Student: The target is a TfoX N-terminal domain-containing protein from Alphaproteobacteria, possibly just one domain: MDDAAIQDLFEGIGQVRTRRMFSGCGVFVGDACFALALRGELYLKVDAASEALFRAAGSTPFTYSRQGREVSLAFWRLPDEALDEPDAAARWGRIALDAARRAKAAKHKPARRPAGRVSAGRASRR

The starting binder is a nanobody, numbered sequentially along its chain: QVQLVESGGGVVQPGRSLRLSCAASGSIFSILLMGWYRQAPGKQRELVASILSLGGKTNYADSVKGRFTISRDNSKNTMYLQMNSLKPEDTAVYYCYAYAEVRVRPGGYKANQYWGQGTQVTVSS

This is the structural model for those sequences.
Amino acid sequence: MDDAAIQDLFEGIGQVRTRRMFSGCGVFVGDACFALALRGELYLKVDAASEALFRAAGSTPFTYSRQGREVSLAFWRLPDEALDEPDAAARWGRIALDAARRAKAAKHKPARRPAGRVSAGRASRR
Amino acid sequence: QVQLVESGGGVVQPGRSLRLSCAASGSIFSILLMGWYRQAPGKQRELVASILSLGGKTNYADSVKGRFTISRDNSKNTMYLQMNSLKPEDTAVYYCYAYAEVRVRPGGYKANQYWGQGTQVTVSS
Repeated sequence: MDDAAIQDLFEGIGQVRTRRMFSGCGVFVGDACFALALRGELYLKVDAASEALFRAAGSTPFTYSRQGREVSLAFWRLPDEALDEPDAAARWGRIALDAARRAKAAKHKPARRPAGRVSAGRASRR
Repeated sequence: QVQLVESGGGVVQPGRSLRLSCAASGSIFSILLMGWYRQAPGKQRELVASILSLGGKTNYADSVKGRFTISRDNSKNTMYLQMNSLKPEDTAVYYCYAYAEVRVRPGGYKANQYWGQGTQVTVSS
């Protein structure tokens, strides 16, 4: 997927930037990488807060093999509906951007991983 | 902020029905996903049912398909879980869940997950 197509898809978010990365291409707003273009597909940043939403939409994480182990990234396949409608693409992109910003903020504190299991009980930290 | 308040839990005999309600309130811009999770003693919390705002897609745990129905009242930011033909294995604390966008200052919104406090459902003879 080329840079023009990525910008067109996420037009509703505003200006995004792409940057070549070893495995493909990262998609940024400011310094927040909210999407990856890998193997001709687009993957959105997901964290514990948004995982249930992506799962409900039928999305799955990007997964690859490393030293015989399966490794999953915190980037999940763009839901199919986002490819057909610009408003949907912008909405999913904003969700991913929020997750990317939460992940950056978490680097100044211990990582919070209320797993996609949503088994963490109360959202009690507030 | 978003508050989720469950109601409708209780103690019932097997084969009976209950209807759970979850009212969402606060500075809500939109609700993207609502659902019910449950947690039985000594078990992990599990998804029971969810309803996605985009397209209205519903998902159910296999153990409740055909017995439970999730629905929304769009005008009230309220969702329901109709639980028919209840079994002892349905005994759990049921939690309302939402992924929602809230308005924040300045001039934007953020999306996050929110949980209710839970309501006990007990199915016993």

What site are we looking at?

Tutor: A mostly helical surface, including target residues A48 to A57, E81 to E85 and R91 to R102. The starting nanobody has no reliable docked position. All structures and outcomes here come from computation, not experiment.

Student: The first round is Q113M, in the binder's CDR3.

Tutor: Q113 has no dependable contacts yet. The swap is predicted to be harmful. The variant also fails to settle on the target, so contacts offer no explanation.

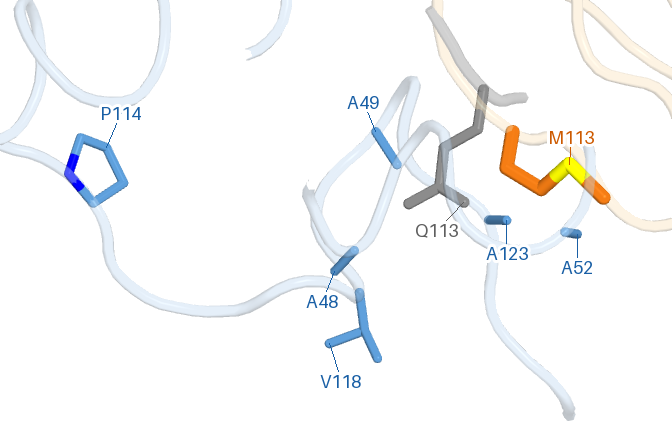
Q113M near target A48, A49 and A52, with the old side chain gray, the new one orange and target residues blue. Throughout, dashed lines are the polar contacts of just the one model drawn; the discussion ignores those that don't recur across predictions.

Student: What about L33E+A111P+N112S, spanning CDR1 and CDR3?

Tutor: Again, the old residues have no known partners. The combination is predicted to be harmful. Docking stays uncertain, and no single swap can be blamed.

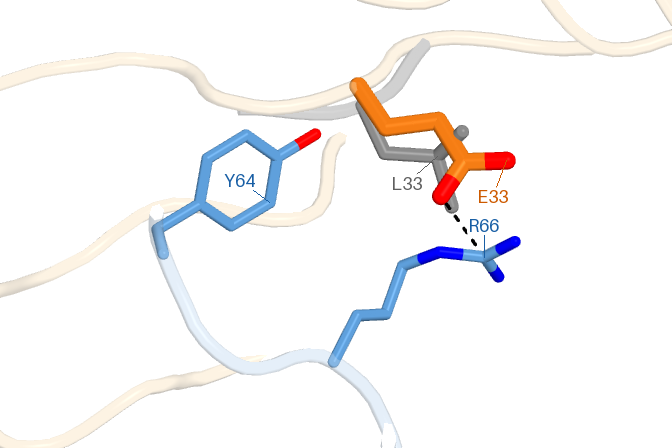
L33E near target Y64 and R66, with the old binder laid onto the new pose.

Student: And L54R+K110I+N112D, in CDR2 and CDR3?

Tutor: Starting from the same undocked nanobody, these are predicted to be helpful, and they enter the parent sequence, our running best. A pose emerges: binder R54 forms a salt bridge with target E85 and rests against target R91 despite their like charges. Binder D112 packs and pairs with target R102, while I110 grazes target D98. Complementary charges may position the loops, but the credit is shared.

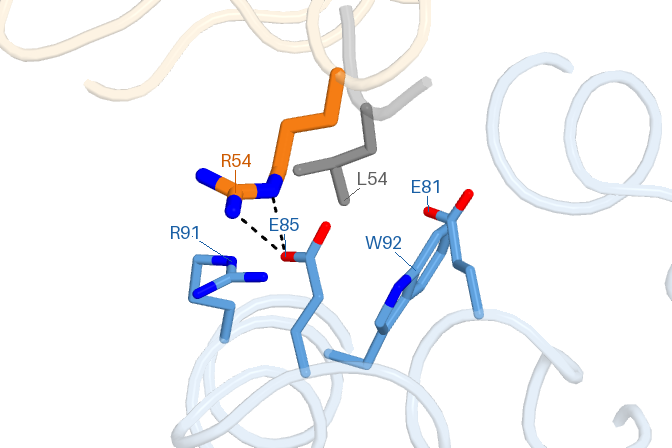
L54R beside target E81, E85, R91 and W92.

Student: How does A111Y fare in CDR3?

Tutor: A111 hydrogen-bonds through its backbone to target D98 and R102. Tyrosine is predicted to be helpful and is kept. It preserves those bonds, packs against target R94 and I95, and hydrogen-bonds to R94. The ring probably covers surface that alanine cannot reach.

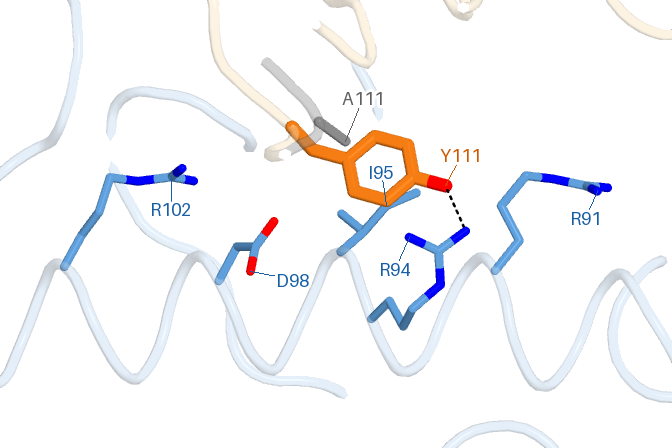
A111Y among target R91, R94, I95, D98 and R102.

Student: Next is G55N, in CDR2.

Tutor: G55 makes no lasting target contact. This swap is predicted to be helpful, so it joins the parent sequence. N55 makes none either, but binder R54 now leans on target E81, while binder Y111 loses its hydrogen bond to R94. Any benefit seems indirect, perhaps through loop shape.

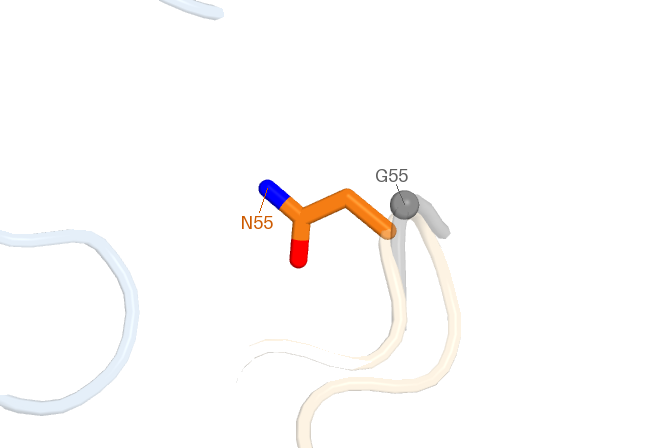
G55N, with no target residue close enough to be drawn.

Student: What happens next door with R54G?

Tutor: R54 lies against target E81. Removing its side chain is predicted to be harmful. Glycine holds no steady contact and the pose shifts, suggesting that a side chain here helps seat or stiffen CDR2.

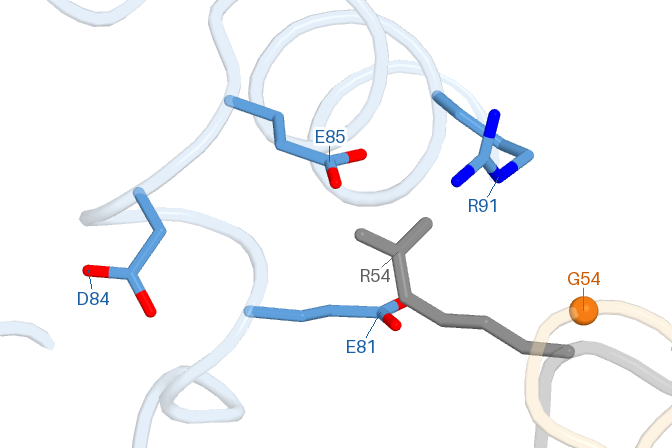
R54G near target E81, D84, E85 and R91.

Student: And I110Q, in CDR3?

Tutor: In the parent sequence, I110 touches A123 in the target's tail. The change is predicted to be very harmful. Glutamine only brushes target D98, although binder L52 gains packing on target A57, and Y111 on D98. A nonpolar side chain may support this loop, but the contacts hardly explain so large a loss.

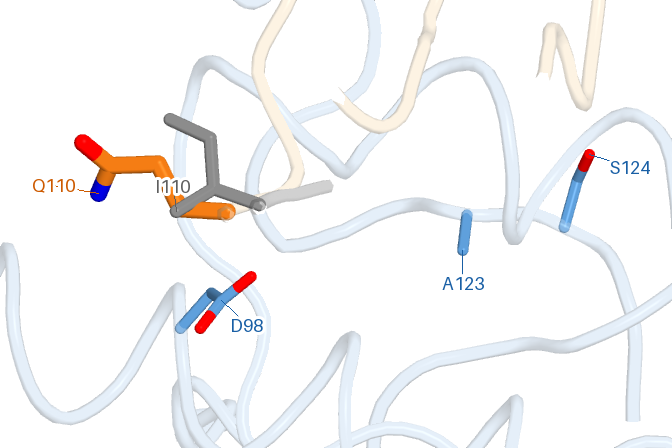
I110Q near target D98, A123 and S124.

Student: What does F29R do in CDR1?

Tutor: F29 has no consistent target partner. Arginine is predicted to be helpful and carries forward. Its only notable neighbor on the target is R94, another positive charge, so the contacts leave this gain unexplained.

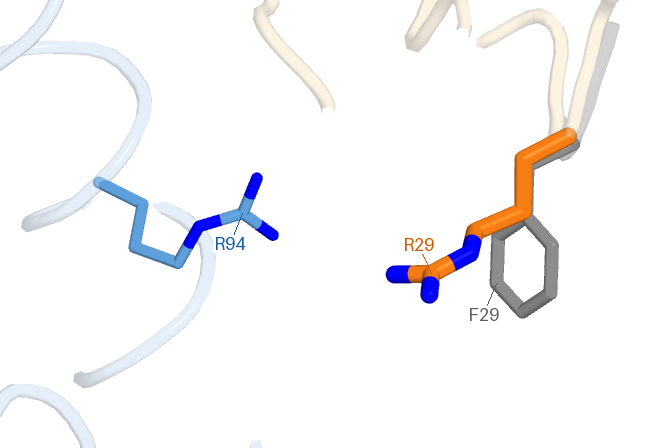
F29R near target R94.

Student: Then comes E101Q, in CDR3.

Tutor: E101 forms a salt bridge with target R94. Neutralizing it is predicted to be very harmful. Q101 loses contact and binder R29 no longer sits near R94, though binder Y99 gains packing on target I95. Since glutamine is nearly the same size as glutamate, the negative charge is probably what matters.

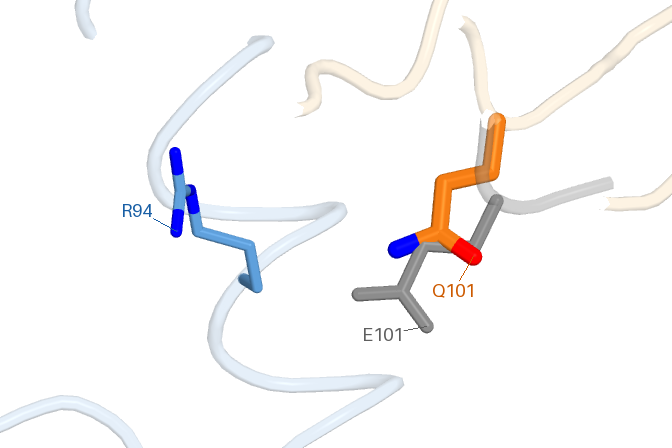
E101Q beside target R94.

Student: What about R54T?

Tutor: Here R54 packs on target E81 and forms salt bridges with E81 and D84. Threonine is predicted to be harmless, about level with the parent sequence, which keeps arginine. T54 skims target E81 and R91, binder L32 gains packing on R91, and binder D112 loses its packing on R102. Those R54 salt bridges therefore look dispensable. Given the glycine result, having a side chain may count for more than its charge.

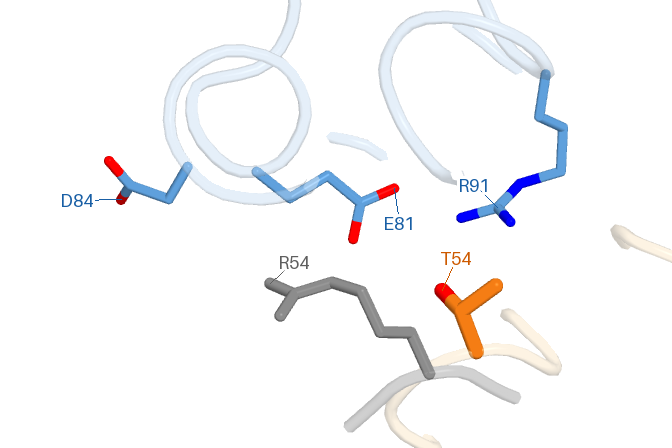
R54T near target E81, D84 and R91.

Student: How about Q113Y?

Tutor: Q113 now rests on target A49. This replacement is predicted to be very harmful. The nanobody no longer docks reliably. The ring may crowd this spot, although methionine also fared worse earlier, so losing glutamine's polar amide could matter too.

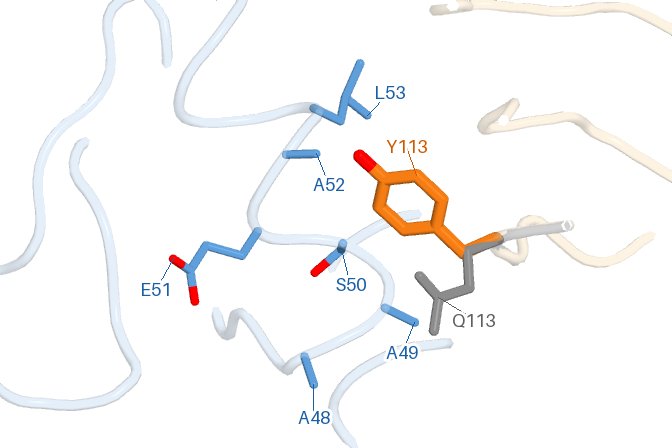
Q113Y near target A48 through L53, with the variant laid onto the earlier pose.

Student: And Y99F, also in CDR3?

Tutor: Y99 packs against target A49, S50 and L53 and hydrogen-bonds to R102. Dropping its hydroxyl is predicted to be helpful, and the parent sequence takes it up. F99 keeps that packing and adds target I95, while binder Y111 gains contact with R91. This largely nonpolar patch seems to suit a plain ring, even at the cost of a hydrogen bond.

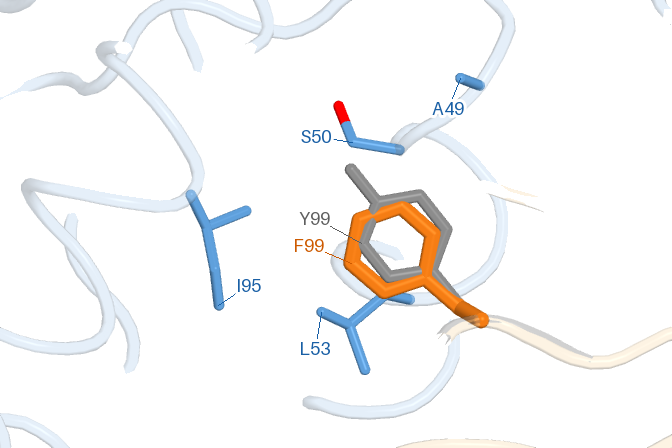
Y99F among target A49, S50, L53 and I95, with the old binder laid onto the new pose.

Student: What follows from F99P?

Tutor: F99 spans target A49, S50, L53 and I95. Proline is predicted to be harmful. It retains only L53, and the pose moves. Binder K57 pairs with target D80, binder Y97 meets A56, and Q113 trades packing on A49 for a hydrogen bond to its backbone, while Y111 loses packing on R94. Proline probably leaves the patch underfilled and may distort the backbone.

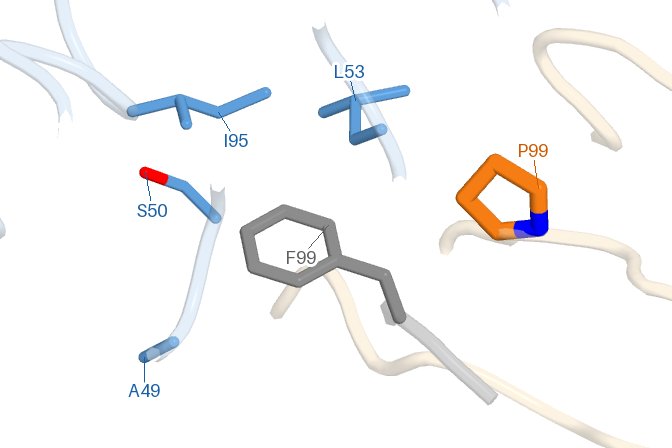
F99P among target A49, S50, L53 and I95.

Student: What about L32F+L52R+D112N, one swap in each CDR?

Tutor: Binder L32 lies on target L53, binder L52 on target A56, and D112 packs and forms a salt bridge with target R102. Together the swaps are predicted to be very harmful. No dependable pose remains. Extra bulk or charge against nonpolar surface could be responsible, as could the lost acid; this round cannot separate them.

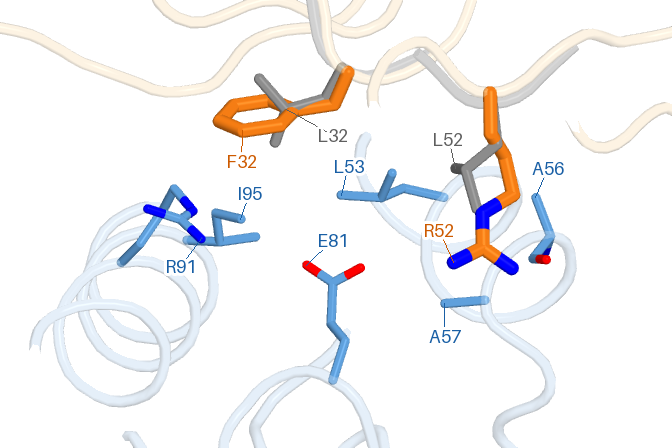
L32F and L52R near target L53, A56, A57, E81, R91 and I95, with the variant laid onto the earlier pose.

Student: And D112N alone?

Tutor: D112 starts with that same hold on target R102. The swap is predicted to be harmless, making little difference, and the parent sequence keeps aspartate. N112 still packs on R102 without the salt bridge, while binder Y111 loses packing on R91. The charge seems optional, which points to one or both leucine swaps, or the combination, in the previous round.

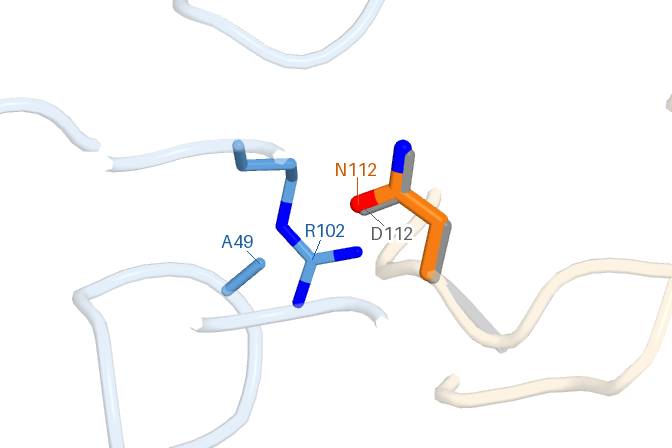
D112N near target A49 and R102.

Student: Which design comes out best overall?

Tutor: The one carrying F29R+L54R+G55N+Y99F+K110I+A111Y+N112D. It is predicted to be far better than the start, with a confidently modelled interface.

Its sequence is: QVQLVESGGGVVQPGRSLRLSCAASGSIRSILLMGWYRQAPGKQRELVASILSRNGKTNYADSVKGRFTISRDNSKNTMYLQMNSLKPEDTAVYYCYAFAEVRVRPGGYIYDQYWGQGTQVTVSS

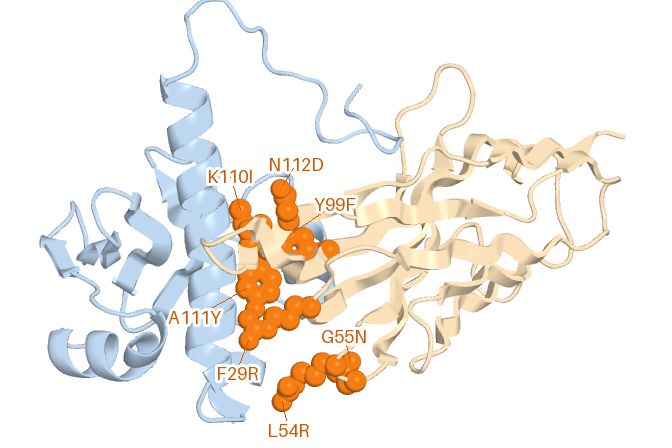
The final complex, with the target pale blue, the binder pale orange and side chains that differ from the start as orange spheres.

Student: So what does this target want from a binder?

Tutor: The predictions favor nonpolar cover over target A49, A52, L53, A56 and I95. Binder F99 supplies a ring there, alongside L32, L33, L52 and Y97, with Q113 resting on A49. They also favor an acid at binder 101 facing target R94, and tyrosine at 111, with its ring on target R91, R94 and I95 and its backbone bonded to D98 and R102.

Salt bridges differ in value: E101's looks critical, whereas position 54 accepts arginine or threonine, and 112 accepts aspartate or asparagine. Binder R29, N55 and I110 are favored for less clear reasons.

The predictions argue against glycine at 54, proline at 99, glutamine at 101 or 110, and methionine or tyrosine at 113, and they suggest caution about replacing the leucines at 32 and 52 with bulkier or charged residues.